A minibinder against the copper chaperone PCu(A)C

A methionine on a loop marks this site on the copper chaperone PCu(A)C from Uliginosibacterium, beside strands that mix nonpolar and charged side chains. All structures and effects described here were predicted by computation, and binding was never measured.

Target sequence: MRKLGAALLLGLLANLAQAGEIKVSQPWAKGILESSRTTMAYMELFSEEEAVIVAASSPLANQVEMRDMQITFDGGPMRSVKVDSITLPARKRVQLTPVSEHFVLQGLKQAIKAGDKLPLILSVRMKNGETRELKLEVVTRGM

Starting binder, with 64 residues and two helices facing the target: MSREELRRELELMRIGLMDHSDWFEEVMKDDSLTDEEKERLRRRFERMLAYFRRLEEEYRRSEQ

The first design made the binder replacements Asp19Asn, Arg47Lys and Arg54Met. Asp19 had paired with target Lys30 and hydrogen-bonded to Tyr42, Arg47 had rested on target Ile71 and Met78, and Arg54 had bonded to that methionine's backbone. Predicted binding was greatly reduced. Asn19 kept target Tyr42 but lost the salt bridge, a possible cost, while both other new residues reached target Pro77.

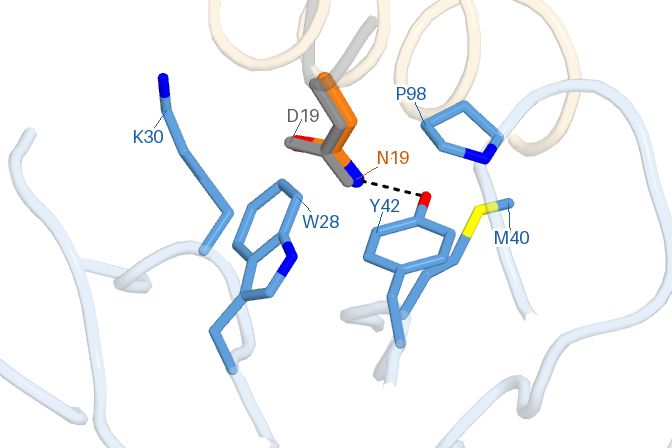
Binder replacement Asp19Asn, with the old side chain gray, the new one orange, and target residues including Lys30 and Tyr42 blue. Dashes in these pictures mark polar contacts in a single prediction; some don't hold up in repeat predictions, and the text doesn't count them.

Glu9Tyr, Arg44Phe and Tyr51Trp came next. Glu9 had paired with target Arg67, Arg44 had hydrogen-bonded to the target backbone at Met69 and Val99, and Tyr51 had covered target Met78 through Ser80. The set was predicted to be strongly deleterious. No reliable pose emerged, although phenylalanine's inability to make arginine's hydrogen bonds may have contributed.

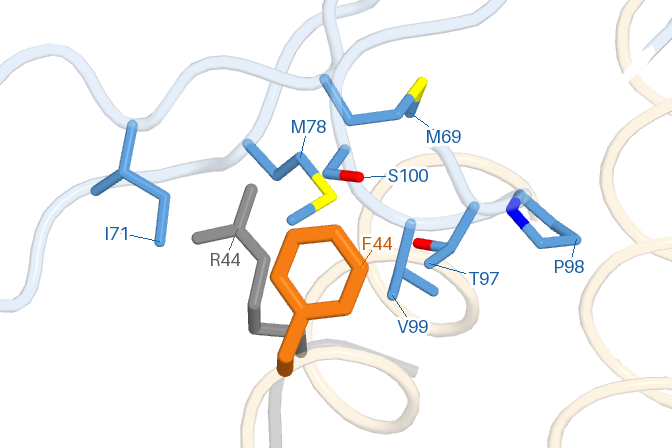
Arg44Phe, overlaid on the starting pose, near target Met69, Met78 and Val99.

Another design combined Glu9Lys, Glu26Asp and Arg47Gln. The glutamates had formed salt bridges with target Arg67 and Arg141, respectively, and Arg47 had touched target Ile71 and Met78. Predicted binding fell sharply, and the binder could not be placed with confidence. Lys9 may have been repelled by the target's arginines.

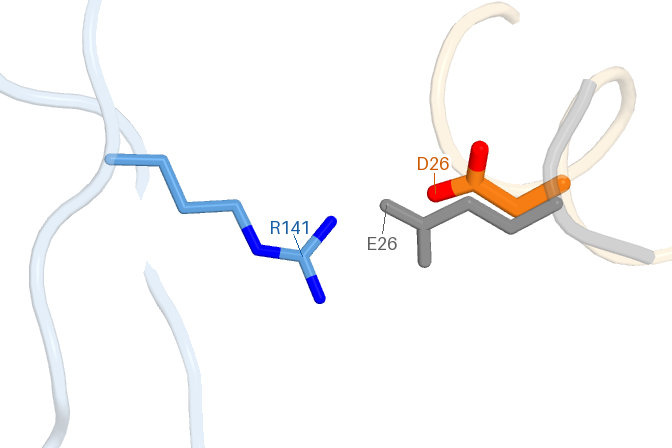
Glu26Asp, superimposed on the starting pose, beside target Arg141.

Glu26Asp was also tried with Met48Ser and Arg54Phe. Met48 had lain against target Met69 and Met78, while Glu26 and Arg54 had held target Arg141 and the Met78 backbone. Predicted binding was much reduced. Ser48 bonded to that backbone but gave up the methionine packing, and Asp26 and Phe54 found no lasting partners. Any of these losses could have mattered.

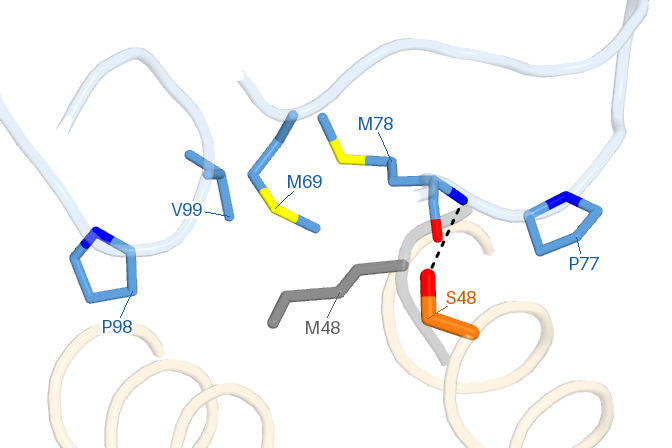
Met48Ser beside target Met69 and Met78.

Asp22Tyr, Trp23Arg and Arg47Asn altered, respectively, a salt bridge to target Lys30, a ring against target Trp28, Thr97 and Pro98, and contact with target Ile71 and Met78. They were predicted to be highly deleterious. With no dependable pose, an unfavorable shift in charge near target Lys30 and Arg141 was only a tentative explanation.

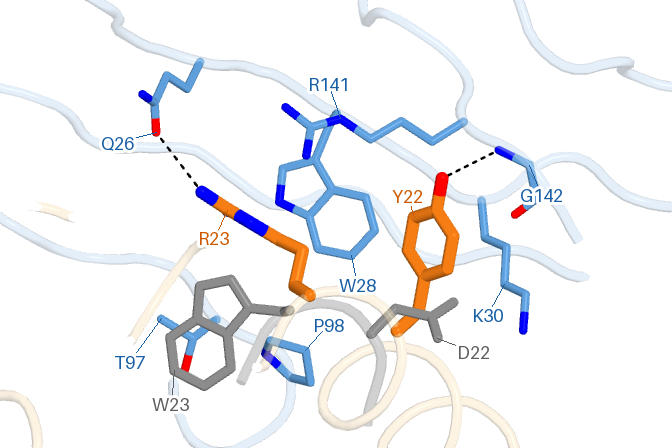
Trp23Arg and Asp22Tyr with target Trp28, Lys30 and Arg141.

Gly16Pro, Trp23Tyr and Leu41Ile followed. Gly16 had only grazed target Met40, Tyr42 and Pro98, Trp23 had covered target Trp28, Thr97 and Pro98, and Leu41 had brushed target Val99. Predicted binding improved, and this became the current lead. Pro16 settled against target Met40 and Pro98, Tyr23 kept target Trp28, and Ile41 remained peripheral. Binder Glu9 also switched from target Arg67 to Arg79. Proline plausibly filled a nonpolar gap, but its contribution was not isolated.

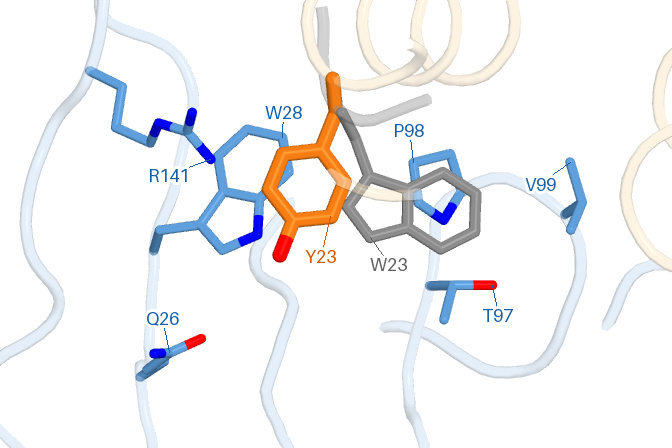
Trp23Tyr near target Trp28, Thr97 and Pro98.

On that background, His20Phe replaced a histidine lying against target Pro98 and Val99. It was predicted to be beneficial and was carried into the current lead. Phe20 rested on target Val99, which probably suited a nonpolar ring better. Elsewhere, binder Glu11 gained a hydrogen bond to target Thr38 and binder Leu12 reached target Val104, while the salt bridge to target Arg141 disappeared.

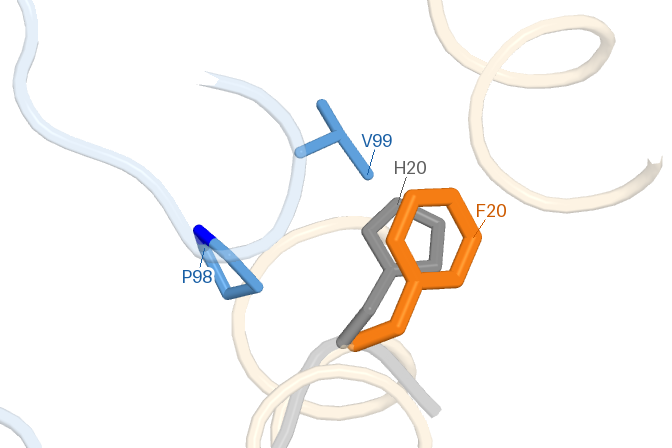
His20Phe beside target Pro98 and Val99.

Asp19Leu changed a residue that now hydrogen-bonded to target Tyr42 and touched Pro98. Predicted binding was greatly reduced. Leucine contacted target Trp28, Lys30 and Tyr42, but the hydrogen bond vanished, as did binder Asp22's salt bridge to target Lys30. Added packing apparently could not replace these polar interactions.

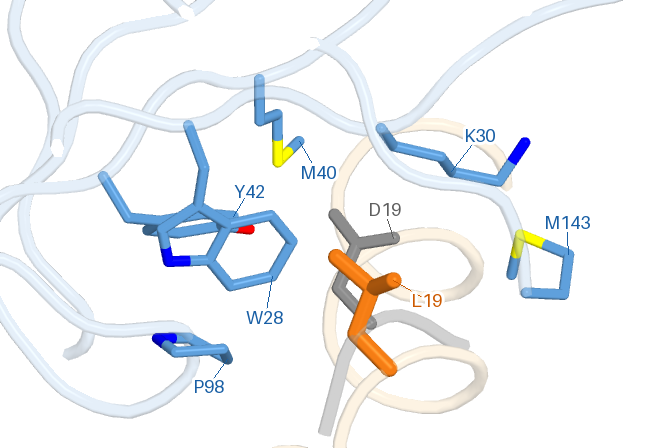
Asp19Leu among target Trp28, Lys30 and Tyr42.

The next design carried Ile15His, Ile41Leu and Arg54His. Ile15 had sat on target Thr38 and Met40, while the other two had skimmed target Val99 and Pro77, respectively. The combination was predicted to be deleterious. His15 kept the same neighbors, though a polar ring may have suited them less well, and binder Glu11 lost its packing against target Thr38.

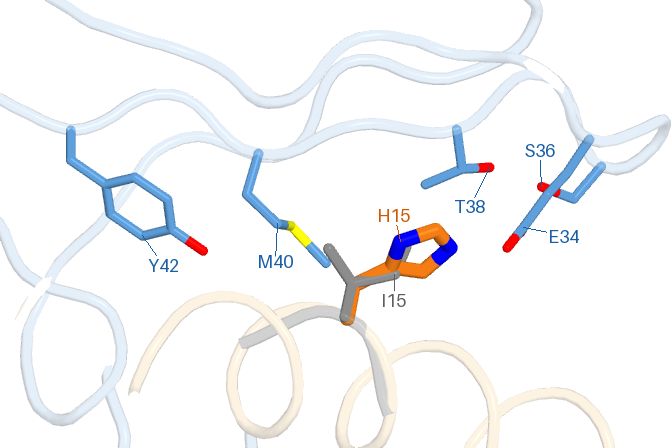
Ile15His next to target Thr38 and Met40.

Ser21Phe replaced a serine that had no consistent contact with the target. Predicted binding was essentially unchanged, and the current lead was kept. Phenylalanine found no partner either, probably because this position lay outside the interface.

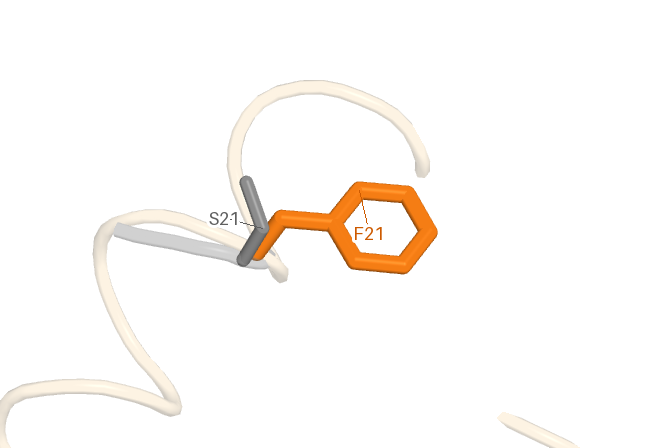
Ser21Phe, with no target residue near enough to draw.

Phe20Trp enlarged the ring resting on target Val99. This reduced predicted binding. Tryptophan touched the same valine, so the contacts did not explain the loss, though its bulk may have fitted less comfortably.

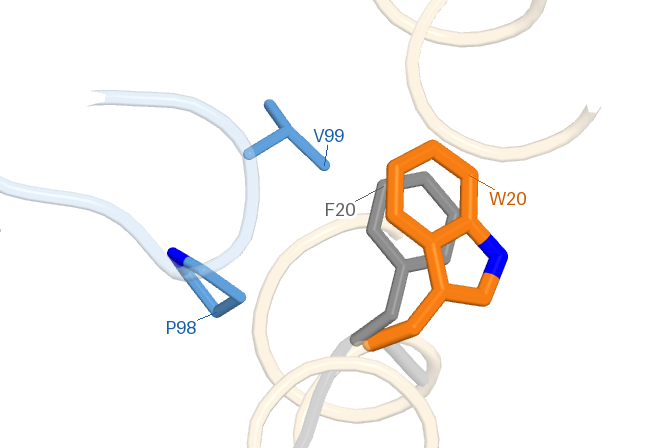
Phe20Trp beside target Pro98 and Val99.

Arg54His alone changed a residue that by now scarcely reached target Pro77. It was predicted to be neutral and was not retained. His54 made no stable contact. The earlier loss with this replacement therefore more likely came from Ile15His, Ile41Leu or both.

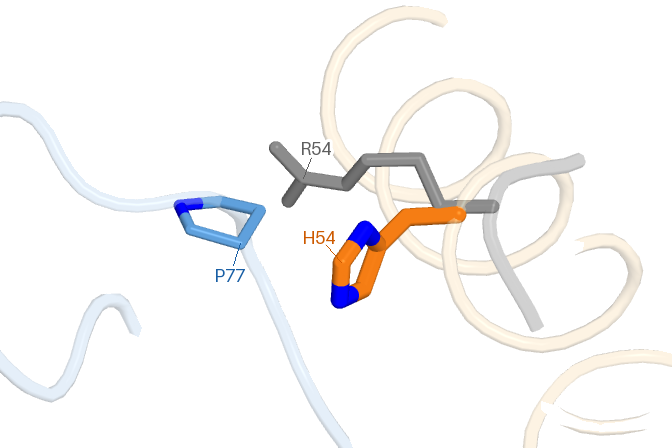
Arg54His near target Pro77.

Asp19Glu lengthened the acid that engaged target Tyr42 and Pro98. A large reduction in predicted binding followed. Glu19 kept the hydrogen bond but lay against target Trp28 and Lys30 instead of Pro98. Leucine had shifted similarly, suggesting that aspartate's compact fit mattered beyond its charge.

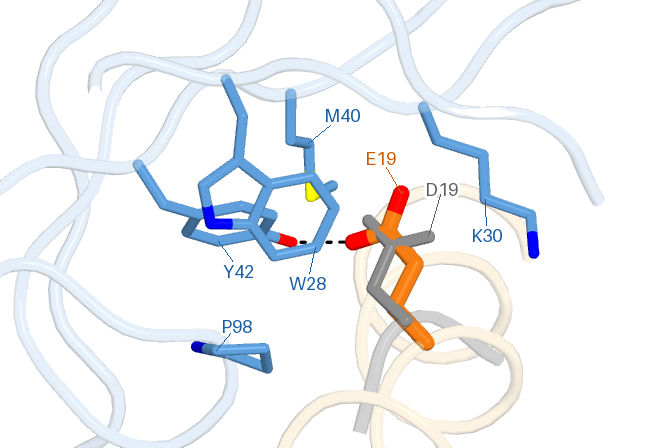
Asp19Glu among target Trp28, Lys30, Tyr42 and Pro98.

Met18Asp, Met48Asn and Tyr51Phe were made together. Met18 had grazed target Lys30, Met48 had nestled among target Met69, Met78 and Val99, and Tyr51 had covered target Pro77 and Arg79. The design was predicted to be strongly deleterious. Asp18's backbone bonded to target Lys30 and Phe51 kept both neighbors, but Asn48 retained only target Met78. A short polar group probably matched this greasy patch poorly, although the replacements were not separated.

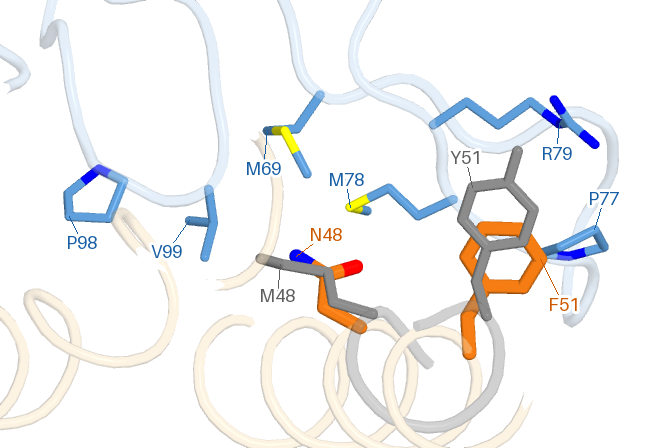
Met48Asn and Tyr51Phe with target Met69, Pro77, Met78 and Arg79.

Glu11Gln, Phe20Met and Ile41Leu changed the hydrogen-bond partner of target Thr38 and two residues near target Val99. Predicted binding dropped steeply. Gln11 lost its hold, Met20 touched target Pro98 and Val99, and Leu41 stayed marginal. Losing the hydrogen bond, the aromatic ring or both could have been responsible.

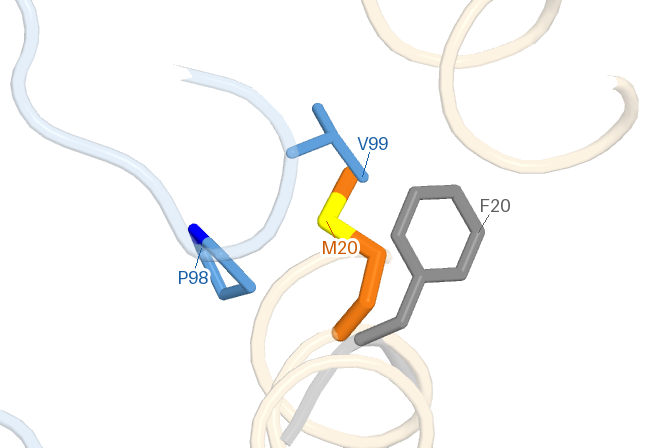
Phe20Met beside target Pro98 and Val99.

Glu11Asp, Met48Phe and Arg54Tyr replaced residues that had, respectively, bonded to target Thr38, filled the target's Met69, Met78 and Val99 patch, and brushed target Pro77. Predicted binding was severely reduced. Asp11 moved to target Leu33, Phe48 missed target Val99, and Tyr54 had no regular partner. Binder Leu12 and Met13 also lost contacts, perhaps because the rigid ring at 48 disturbed the fit.

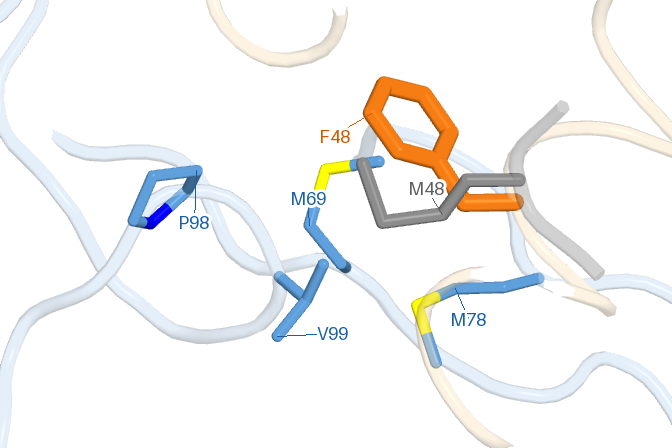
Met48Phe among target Met69, Met78 and Val99.

The best design overall carried Gly16Pro, His20Phe, Trp23Tyr and Leu41Ile: MSREELRRELELMRIPLMDFSDYFEEVMKDDSLTDEEKERIRRRFERMLAYFRRLEEEYRRSEQ

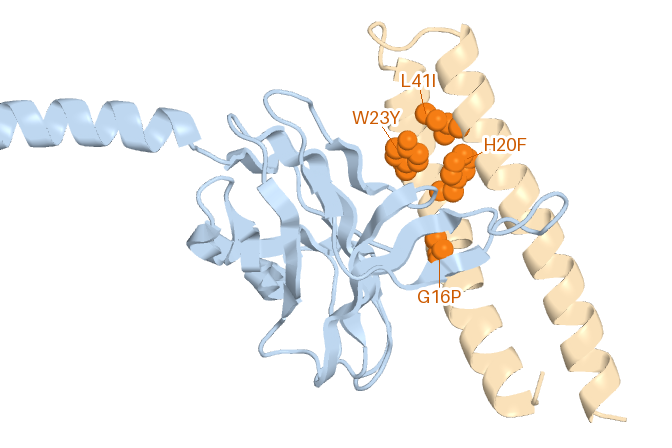
The final complex, with the target pale blue, the binder pale orange, and side chains that differ from the start as orange spheres.

For this target, the predictions most clearly favored aspartate at binder position 19, against target Tyr42 and Pro98, and phenylalanine at 20, against target Val99. They disfavored leucine or glutamate at 19 and histidine or tryptophan at 20.

Less directly, through combined replacements, they favored proline at binder position 16 and isoleucine at 15 over target Met40, and flexible methionine at 48 against target Met69 and Met78. Around that nonpolar center, the preferred model had binder Glu11 bonding to target Thr38, binder Arg44 holding the target backbone, and acids at binder positions 9 and 22 meeting target Arg79 and Lys30. Combinations that removed these polar groups, or put a short polar or aromatic residue at 48, were predicted to bind much more weakly. Binder positions 21 and 54 each tolerated the single replacement tried, without predicted gain.